# Shaping a nanobody against a Microcoleus lysozyme inhibitor domain

How does a nanobody grip a surface where oily patches lie beside groups that are comfortable in water? This site combines tyrosine and valine on strands with asparagine, arginine and aspartate in loops, and any polar group that gets buried needs a partner to replace its water. The target is a C-type lysozyme inhibitor domain-containing protein from an unclassified Microcoleus, and the sequence may cover just one domain.

Target: MKKKYIFLGVTLSFVSIAGSNATAQQLECFGRICVNPESVSFNQSRFPGAPSYEVREFYGTTEYNNGPVVSEMEVDCEERQFRTVRVKNGRRWRTSDPRWTLVGENDTESDLGNLVNYICEMPLDE

Starting nanobody: QVQLVESGGGLVQAGASLRLSCAASGSISDNFYNDFGWYRQAPGKQRELVAAISVADGNTNYADSVKGRFTISRDRAKNMVYLQMNSLKPEDTAVYYCNFVGFINLGLYDSWGQGTQVTVSS

A model of the two together, with the target as the first chain:
């Protein structure tokens, strides 16, 4: 079952997430992709090309030249692959290209490899 | 993968104009939020964003130091990105780089050109 806490946020920029205006937002960044670790959940993906098993879903930002873009992302720890499934344009979400990016086993050299390692090594929330 | 090649740099006098070009090759999806940027790096300084343009909607952003003087534009049909630089100042002297951020084939790409030198003499 998929749950979203962030639609109740105090201000919209936090779709970032879950934080409040009064609390420092802790993002973990891997190059241009930053993750809100509190947003990570384990869910059956609803997006095209999903595996039959649950994946890690999370929110964060992608740092484009024209500014940060709030993004919904997925990591498949079984196949070690990453994708962005939605991006936020103003108040509206847009579905992204659902293709997966494959990450090599034990890749500790690339930003994306480090992101996938970070997500997949994170303890699950009980 | 997107490959970027800059051209149009050179030596000019203060007050002159110069147009930089960035030829992009490779597949670029309009279904995702992708953008181009022009950066510059002067000797002993950190690389800084000068101008940005979004692929999908064409929205632009500029550094305060170049607003009103520089214009970023894109020719989608030719897959070109331009930086029109007017009223050049010696402080604009730098290596200028084209950058692309986006998703094409197999993942997020942060691609850079080789750079082109712009020198503005007083």
């Amino acid at each position: 079952m998929k749950k979203k806490y962030i639609f109740l946020g105090v201000t919209l920029s936090f779709v970032s997430i879950a934080g409040s205006n009064a609390t420092a937002q802790q993002l973990e960044c891997f190059g241009r992709i930053c993750v809100n670790p509190e947003s990570v959940s384990f869910n059956q993906s609803r997006f095209p090309g999903a595996p039959s098993y649950e994946v890690r879903e999370f929110y964060g930002t992608t740092e484009y030249n024209n500014g940060p873009v709030v993004s919904e992302m997925e990591v498949d720890c079984e196949e070690r692959q990453f994708r962005t499934v939605r991006v936020k344009n103003g108040r509206r979400w847009r579905t992204s290209d659902p293709r997966w990016t494959l990450v090599g086993e034990n890749d500790t050299e690339s930003d994306l490899g480090n992101l996938v390692n970070y997500i997949c090594e994170m303890p699950l929330d009980e | 993968q997107v490959q970027l090649v800059e051209s149009g740099g050179g030596l000019v006098q203060a007050g002159a104009s110069l147009r930089l070009s960035c030829a992009a090759s490779g597949s670029i999806s309009d279904n995702f939020y992708n953008d181009f940027g022009w950066y510059r790096q002067a000797p002993g300084k950190q690389r800084e964003l000068v101008a940005a343009i979004s692929v999908a909607d064409g929205n632009t952003n500029y550094a305060d130091s170049v607003k009103g003087r520089f214009t970023i534009s894109r020719d989608r049909a030719k897959n070109m990105v331009y930086l029109q630089m007017n009223s050049l100042k010696p402080e604009d002297t730098a290596v200028y780089y084209c950058n692309f951020v986006g998703f094409i084939n197999l993942g997020l790409y942060d691609s850079w050109g080789q750079g082109t030198q712009v020198t503005v003499s007083s």

Every structure and outcome here is a model's prediction rather than a laboratory finding. Each design is compared with the template, the best design so far, from which it is made. Numbering runs sequentially along each chain, without an antibody scheme. Residues belong to the nanobody unless marked as the target's.

Design 1. Asp35Leu/Asn61Tyr replaces a CDR1 aspartate that rests against target Tyr64 and hydrogen-bonds to target Asn65 and Asn66, plus a CDR2 asparagine that grazes target Asn66. The pair is expected to hurt badly, and no reliable binding pose emerges. Leucine's side chain cannot form hydrogen bonds, a plausible cause, though the tyrosine may contribute.

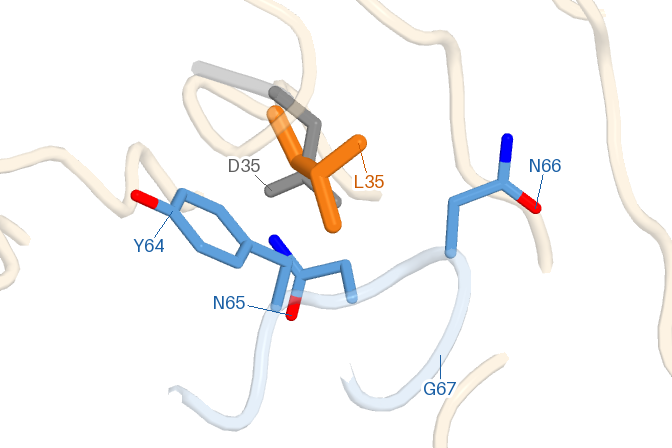
Asp35Leu is overlaid on the template's pose near target Tyr64, Asn65 and Asn66, with the old side chain gray, the new one orange and the target blue. Throughout, dashed lines are the polar contacts of just the one model drawn; the text goes by what most predictions agree on, which may be fewer bonds.

Design 2. Ala56Gly/Val101Leu/Gly107Arg spans two loops. Ala56 in CDR2 has no lasting contact, while in CDR3 Val101 sits against target Arg32 and Tyr64 and the Gly107 backbone bonds to target Thr101. These swaps are expected to hurt greatly. The nanobody cannot be placed with confidence; leucine may crowd the valine's space, but its effect is not isolated.

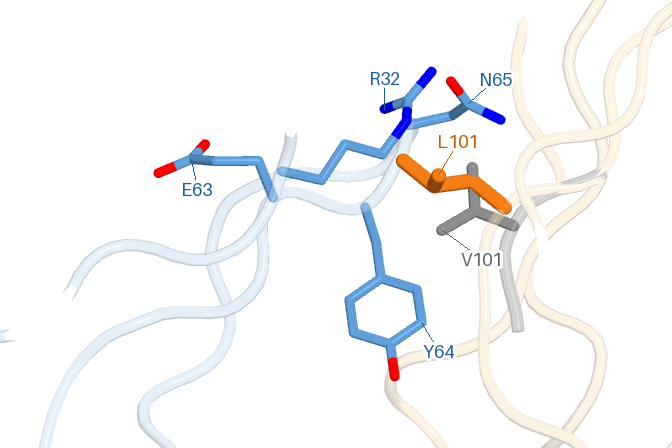
Val101Leu is overlaid on the template's pose near target Arg32 and Tyr64.

Design 3. Asn61His alters only the CDR2 residue that grazes target Asn66. It is expected to hurt. Histidine is just as peripheral, yet hydrogen bonds vanish from Asn99 to target Arg32 and from the CDR3 backbone to target Thr101. The local contact does not explain why.

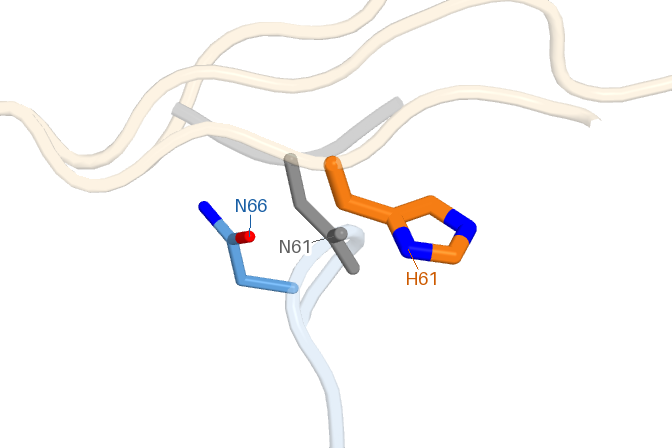
Asn61His is shown with target Asn66.

Design 4. Ala52Gln lengthens a CDR2 side chain nestled against target Asn65 and Asn66. This is expected to hurt severely, leaving no dependable pose. There is probably too little room for glutamine, however well an amide might suit asparagine neighbors.

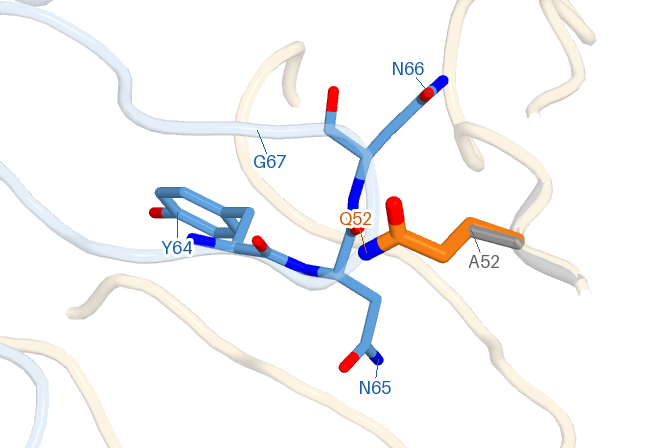
Ala52Gln is overlaid on the template's pose near target Asn65 and Asn66.

Design 5. Val101Asp puts an acid where the CDR3 valine meets target Arg32 and Tyr64. The swap is expected to hurt greatly, and the pose becomes uncertain. Burying a charge likely costs more than the nearby arginine can repay.

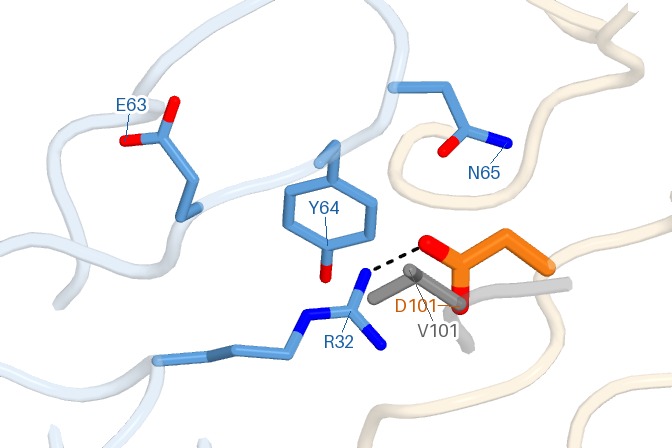
Val101Asp is shown with target Arg32 and Tyr64.

Design 6. Tyr33Pro replaces a CDR1 tyrosine that touches target Tyr64, Val69 and Val87 and bonds through its backbone to target Tyr64. Proline is expected to help, and this design becomes the template. The backbone bond goes, but proline still meets target Tyr64 and Val69, and Phe32 now reaches that valine too. A compact, rigid ring may steady the loop over this nonpolar patch.

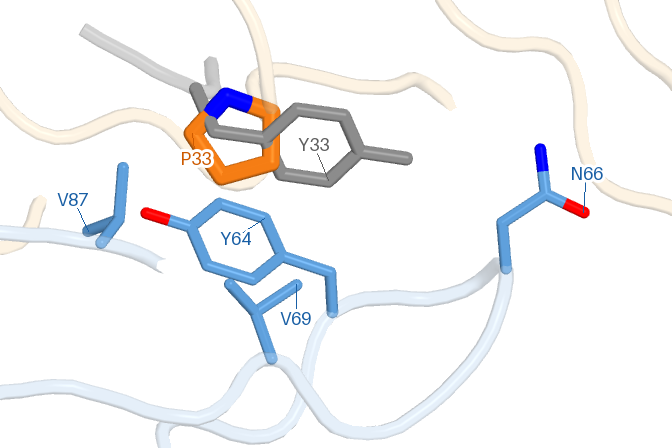
Tyr33Pro is shown with target Tyr64, Val69 and Val87.

Design 7. Ala56Gly/Asn59Asp/Gly107Arg changes the unengaged Ala56 along with Asn59 in CDR2 and Gly107, whose backbones bond to target Asn66 and Thr101 respectively. The combination is expected to hurt. Asp59 keeps its bond, but Gly56 and Arg107 find no steady partner, and Phe32 and Phe103 lose contact with target Val69 and Thr84. Looser packing may be responsible.

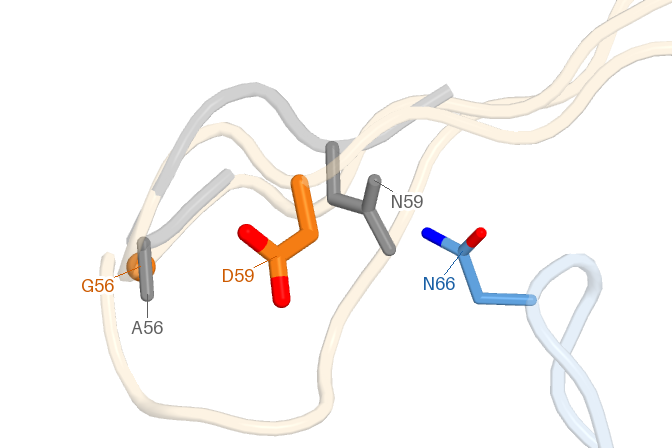
Asn59Asp and Ala56Gly are shown with target Asn66.

Design 8. Asn59Asp now comes alone, at the residue whose backbone bonds to target Asn66. It too is expected to hurt. That bond survives and Ser54 gains one to the same partner, but Phe32 leaves target Val69 and Asn89. The cost may therefore be indirect.

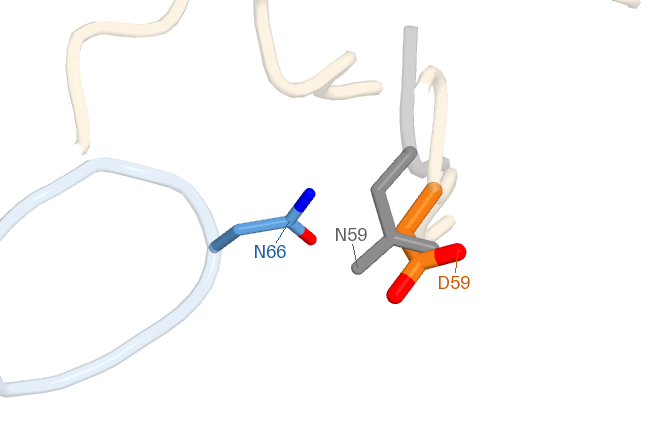
Asn59Asp is shown with target Asn66.

Design 9. Ser54Lys/Asn59Asp/Gly107Arg changes a CDR2 serine that skims target Asn66, plus the residues whose backbones bond to target Asn66 and Thr101. Together they are expected to help, and all three enter the template. Lys54 lies against target Asn66 while Asp59 recedes. Arg107 bonds to target Thr101 and lies along target Arg99 despite their like charges, and the CDR1 backbone gains bonds to target Tyr64 and Asn89. Comparison with design 7 suggests that Lys54 matters, although that design also carries Ala56Gly.

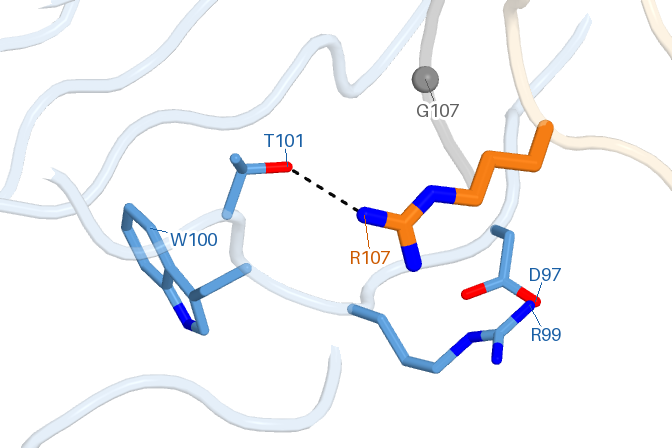
Gly107Arg is shown near target Arg99 and Thr101, with the old nanobody overlaid on the new pose.

Design 10. Pro33Thr/Gly102Asp/Leu108Pro replaces the proline, now against target Tyr64, Val69, Val87 and Asn89, and two CDR3 residues that only brush target Tyr64. The set is expected to hurt. The pose shifts: Pro108 meets target Arg32, Thr62 and Tyr64, but Thr33 covers less of the patch and Asn31 releases target Asn89 and Arg94. The CDR1 losses may outweigh the CDR3 gains.

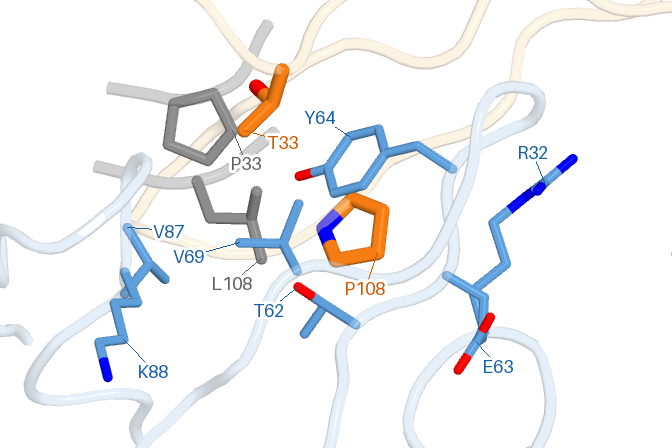
Pro33Thr and Leu108Pro are shown with target Arg32, Thr62, Tyr64 and Val69.

Design 11. Arg107Glu reverses the charge of the CDR3 residue that lies along target Arg99 and bonds to target Thr101. The reversal is expected to hurt badly. Glutamate forms no salt bridge with target Arg99 and hardly reaches the threonine. Arginine's length and hydrogen bonding apparently count for more here than charge matching.

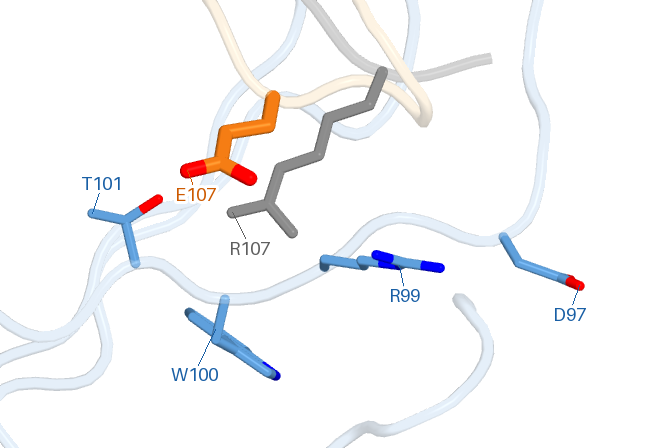
Arg107Glu is shown with target Asp97, Arg99 and Thr101.

Design 12. Pro33Leu/Asn61Phe puts larger nonpolar groups at the CDR1 position over target Tyr64 and Val69 and at the CDR2 fringe near target Asn66. This is expected to hurt severely, with no trustworthy pose. Lost loop rigidity, an awkward ring at position 61, or both could explain it.

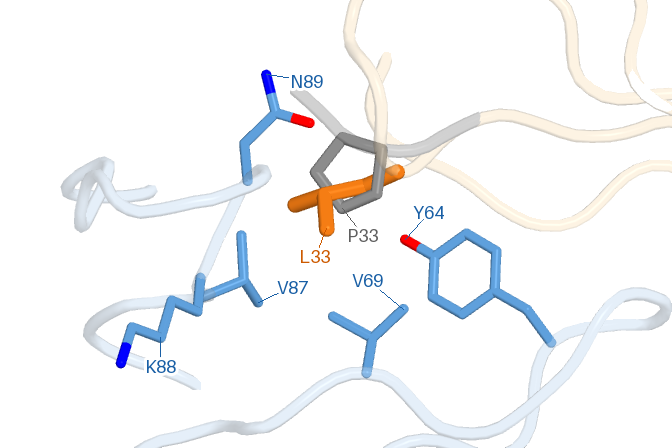
Pro33Leu is overlaid on the template's pose near target Tyr64, Val69 and Val87.

Design 13. Lys54Leu removes the charge from the CDR2 side chain lying against target Asn66. Leucine is expected to hurt greatly. It still touches that asparagine, but Asn31 loses target Asn89 and Arg94, and Phe32 loses target Thr95. Lysine's flexibility or charged tip may support the overall fit, though the local contact does not show how.

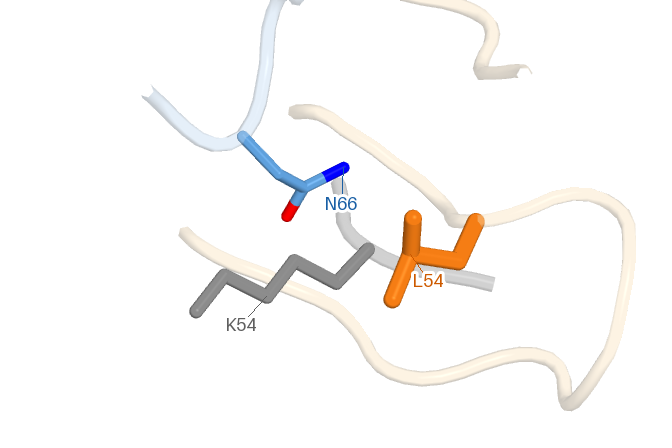
Lys54Leu is shown with target Asn66.

Design 14. Asp59Glu/Leu106Arg extends an acid that barely reaches target Asn66 and replaces a CDR3 leucine that touches target Asp97 and pairs with its backbone. The swaps are expected to help, and both join the template. Glu59 stays peripheral, whereas Arg106 keeps the backbone pairing and adds hydrogen bonds to the backbone of target Thr95 and Ser96. Arginine is a good donor for backbone carbonyls, a plausible explanation, but neither swap is tested alone.

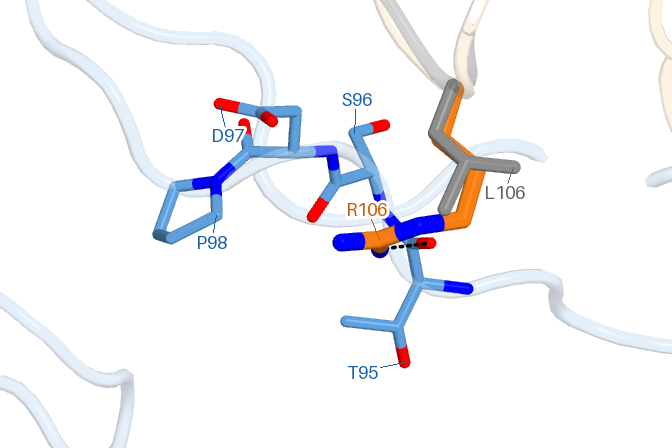
Leu106Arg is shown with target Thr95, Ser96 and Asp97.

Design 15. Asn31Thr/Gly37Asn alters CDR1, where Asn31 leans on target Arg94 and bonds through its backbone to target Asn89 and Arg94, and Gly37 grazes target Asn65. The pair is expected to hurt badly, and no convincing pose remains. A branched threonine might distort the loop, or asparagine might not fit in glycine's place.

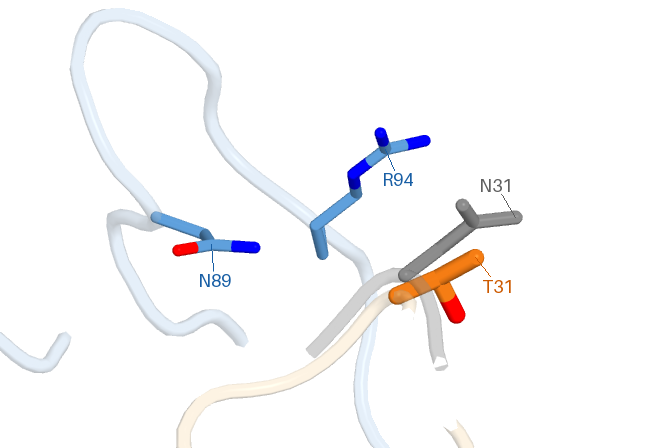
Asn31Thr is shown with target Asn89 and Arg94.

Design 16. Ile53Phe/Asp110Asn enlarges a CDR2 residue in faint contact with target Asn66 and neutralizes the CDR3 acid that forms a salt bridge with target Arg32. These changes are expected to hurt greatly. Phe53 remains marginal, and Asn110 holds the arginine by a hydrogen bond without charge pairing. Losing the salt bridge is a likely cause, though the bulky ring may also disturb CDR2.

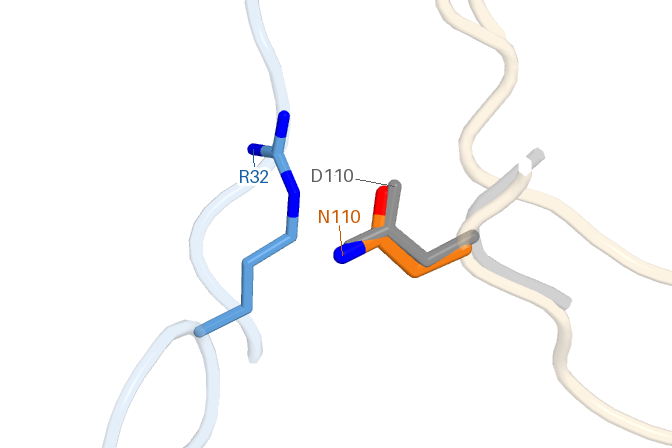
Asp110Asn is shown with target Arg32.

The best overall is design 14, carrying Tyr33Pro/Ser54Lys/Asn59Glu/Leu106Arg/Gly107Arg. It is predicted to be far better than the starting nanobody, and its interface is modelled with confidence.

Final nanobody: QVQLVESGGGLVQAGASLRLSCAASGSISDNFPNDFGWYRQAPGKQRELVAAIKVADGETNYADSVKGRFTISRDRAKNMVYLQMNSLKPEDTAVYYCNFVGFINRRLYDSWGQGTQVTVSS

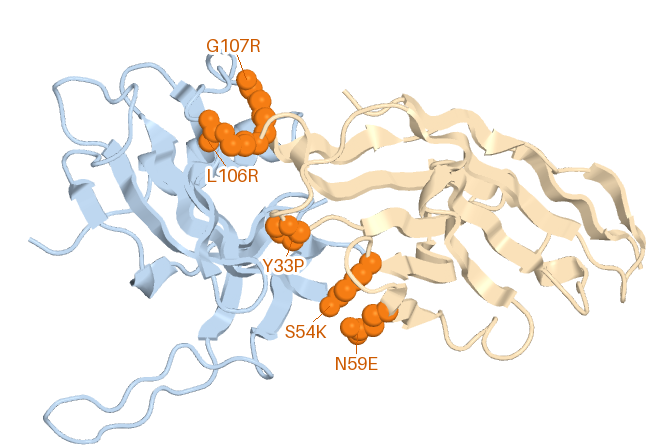
The final complex is shown with the target pale blue, the nanobody pale orange and the side chains that differ from the start as orange spheres.

The predictions favor a close polar fit around target Asn65 and Asn66. Asp35, framework Tyr39 and Asn99 supply hydrogen bonds, with a small Ala52 and a long, charged Lys54 alongside. Target Arg32 is best served by an acid at position 110 and a compact nonpolar valine at 101. Over target Tyr64, Val69 and Val87, the favored arrangement is Pro33 beside Phe32, with the Asn31 backbone securing the edge. Along the target stretch from Thr95 to Thr101, the models prefer long hydrogen-bond donors, Arg106 and Arg107.

They disfavor glutamine's bulk at 52, leucine at 54, an acid at 101 or 107, and every design tried with a ring at 61. Designs that remove the acid at 35 or 110 also fare poorly, though always in company with another swap. A nearby target arginine is not reason enough to add an acid, since reach, packing and hydrogen bonding appear to matter as much as charge.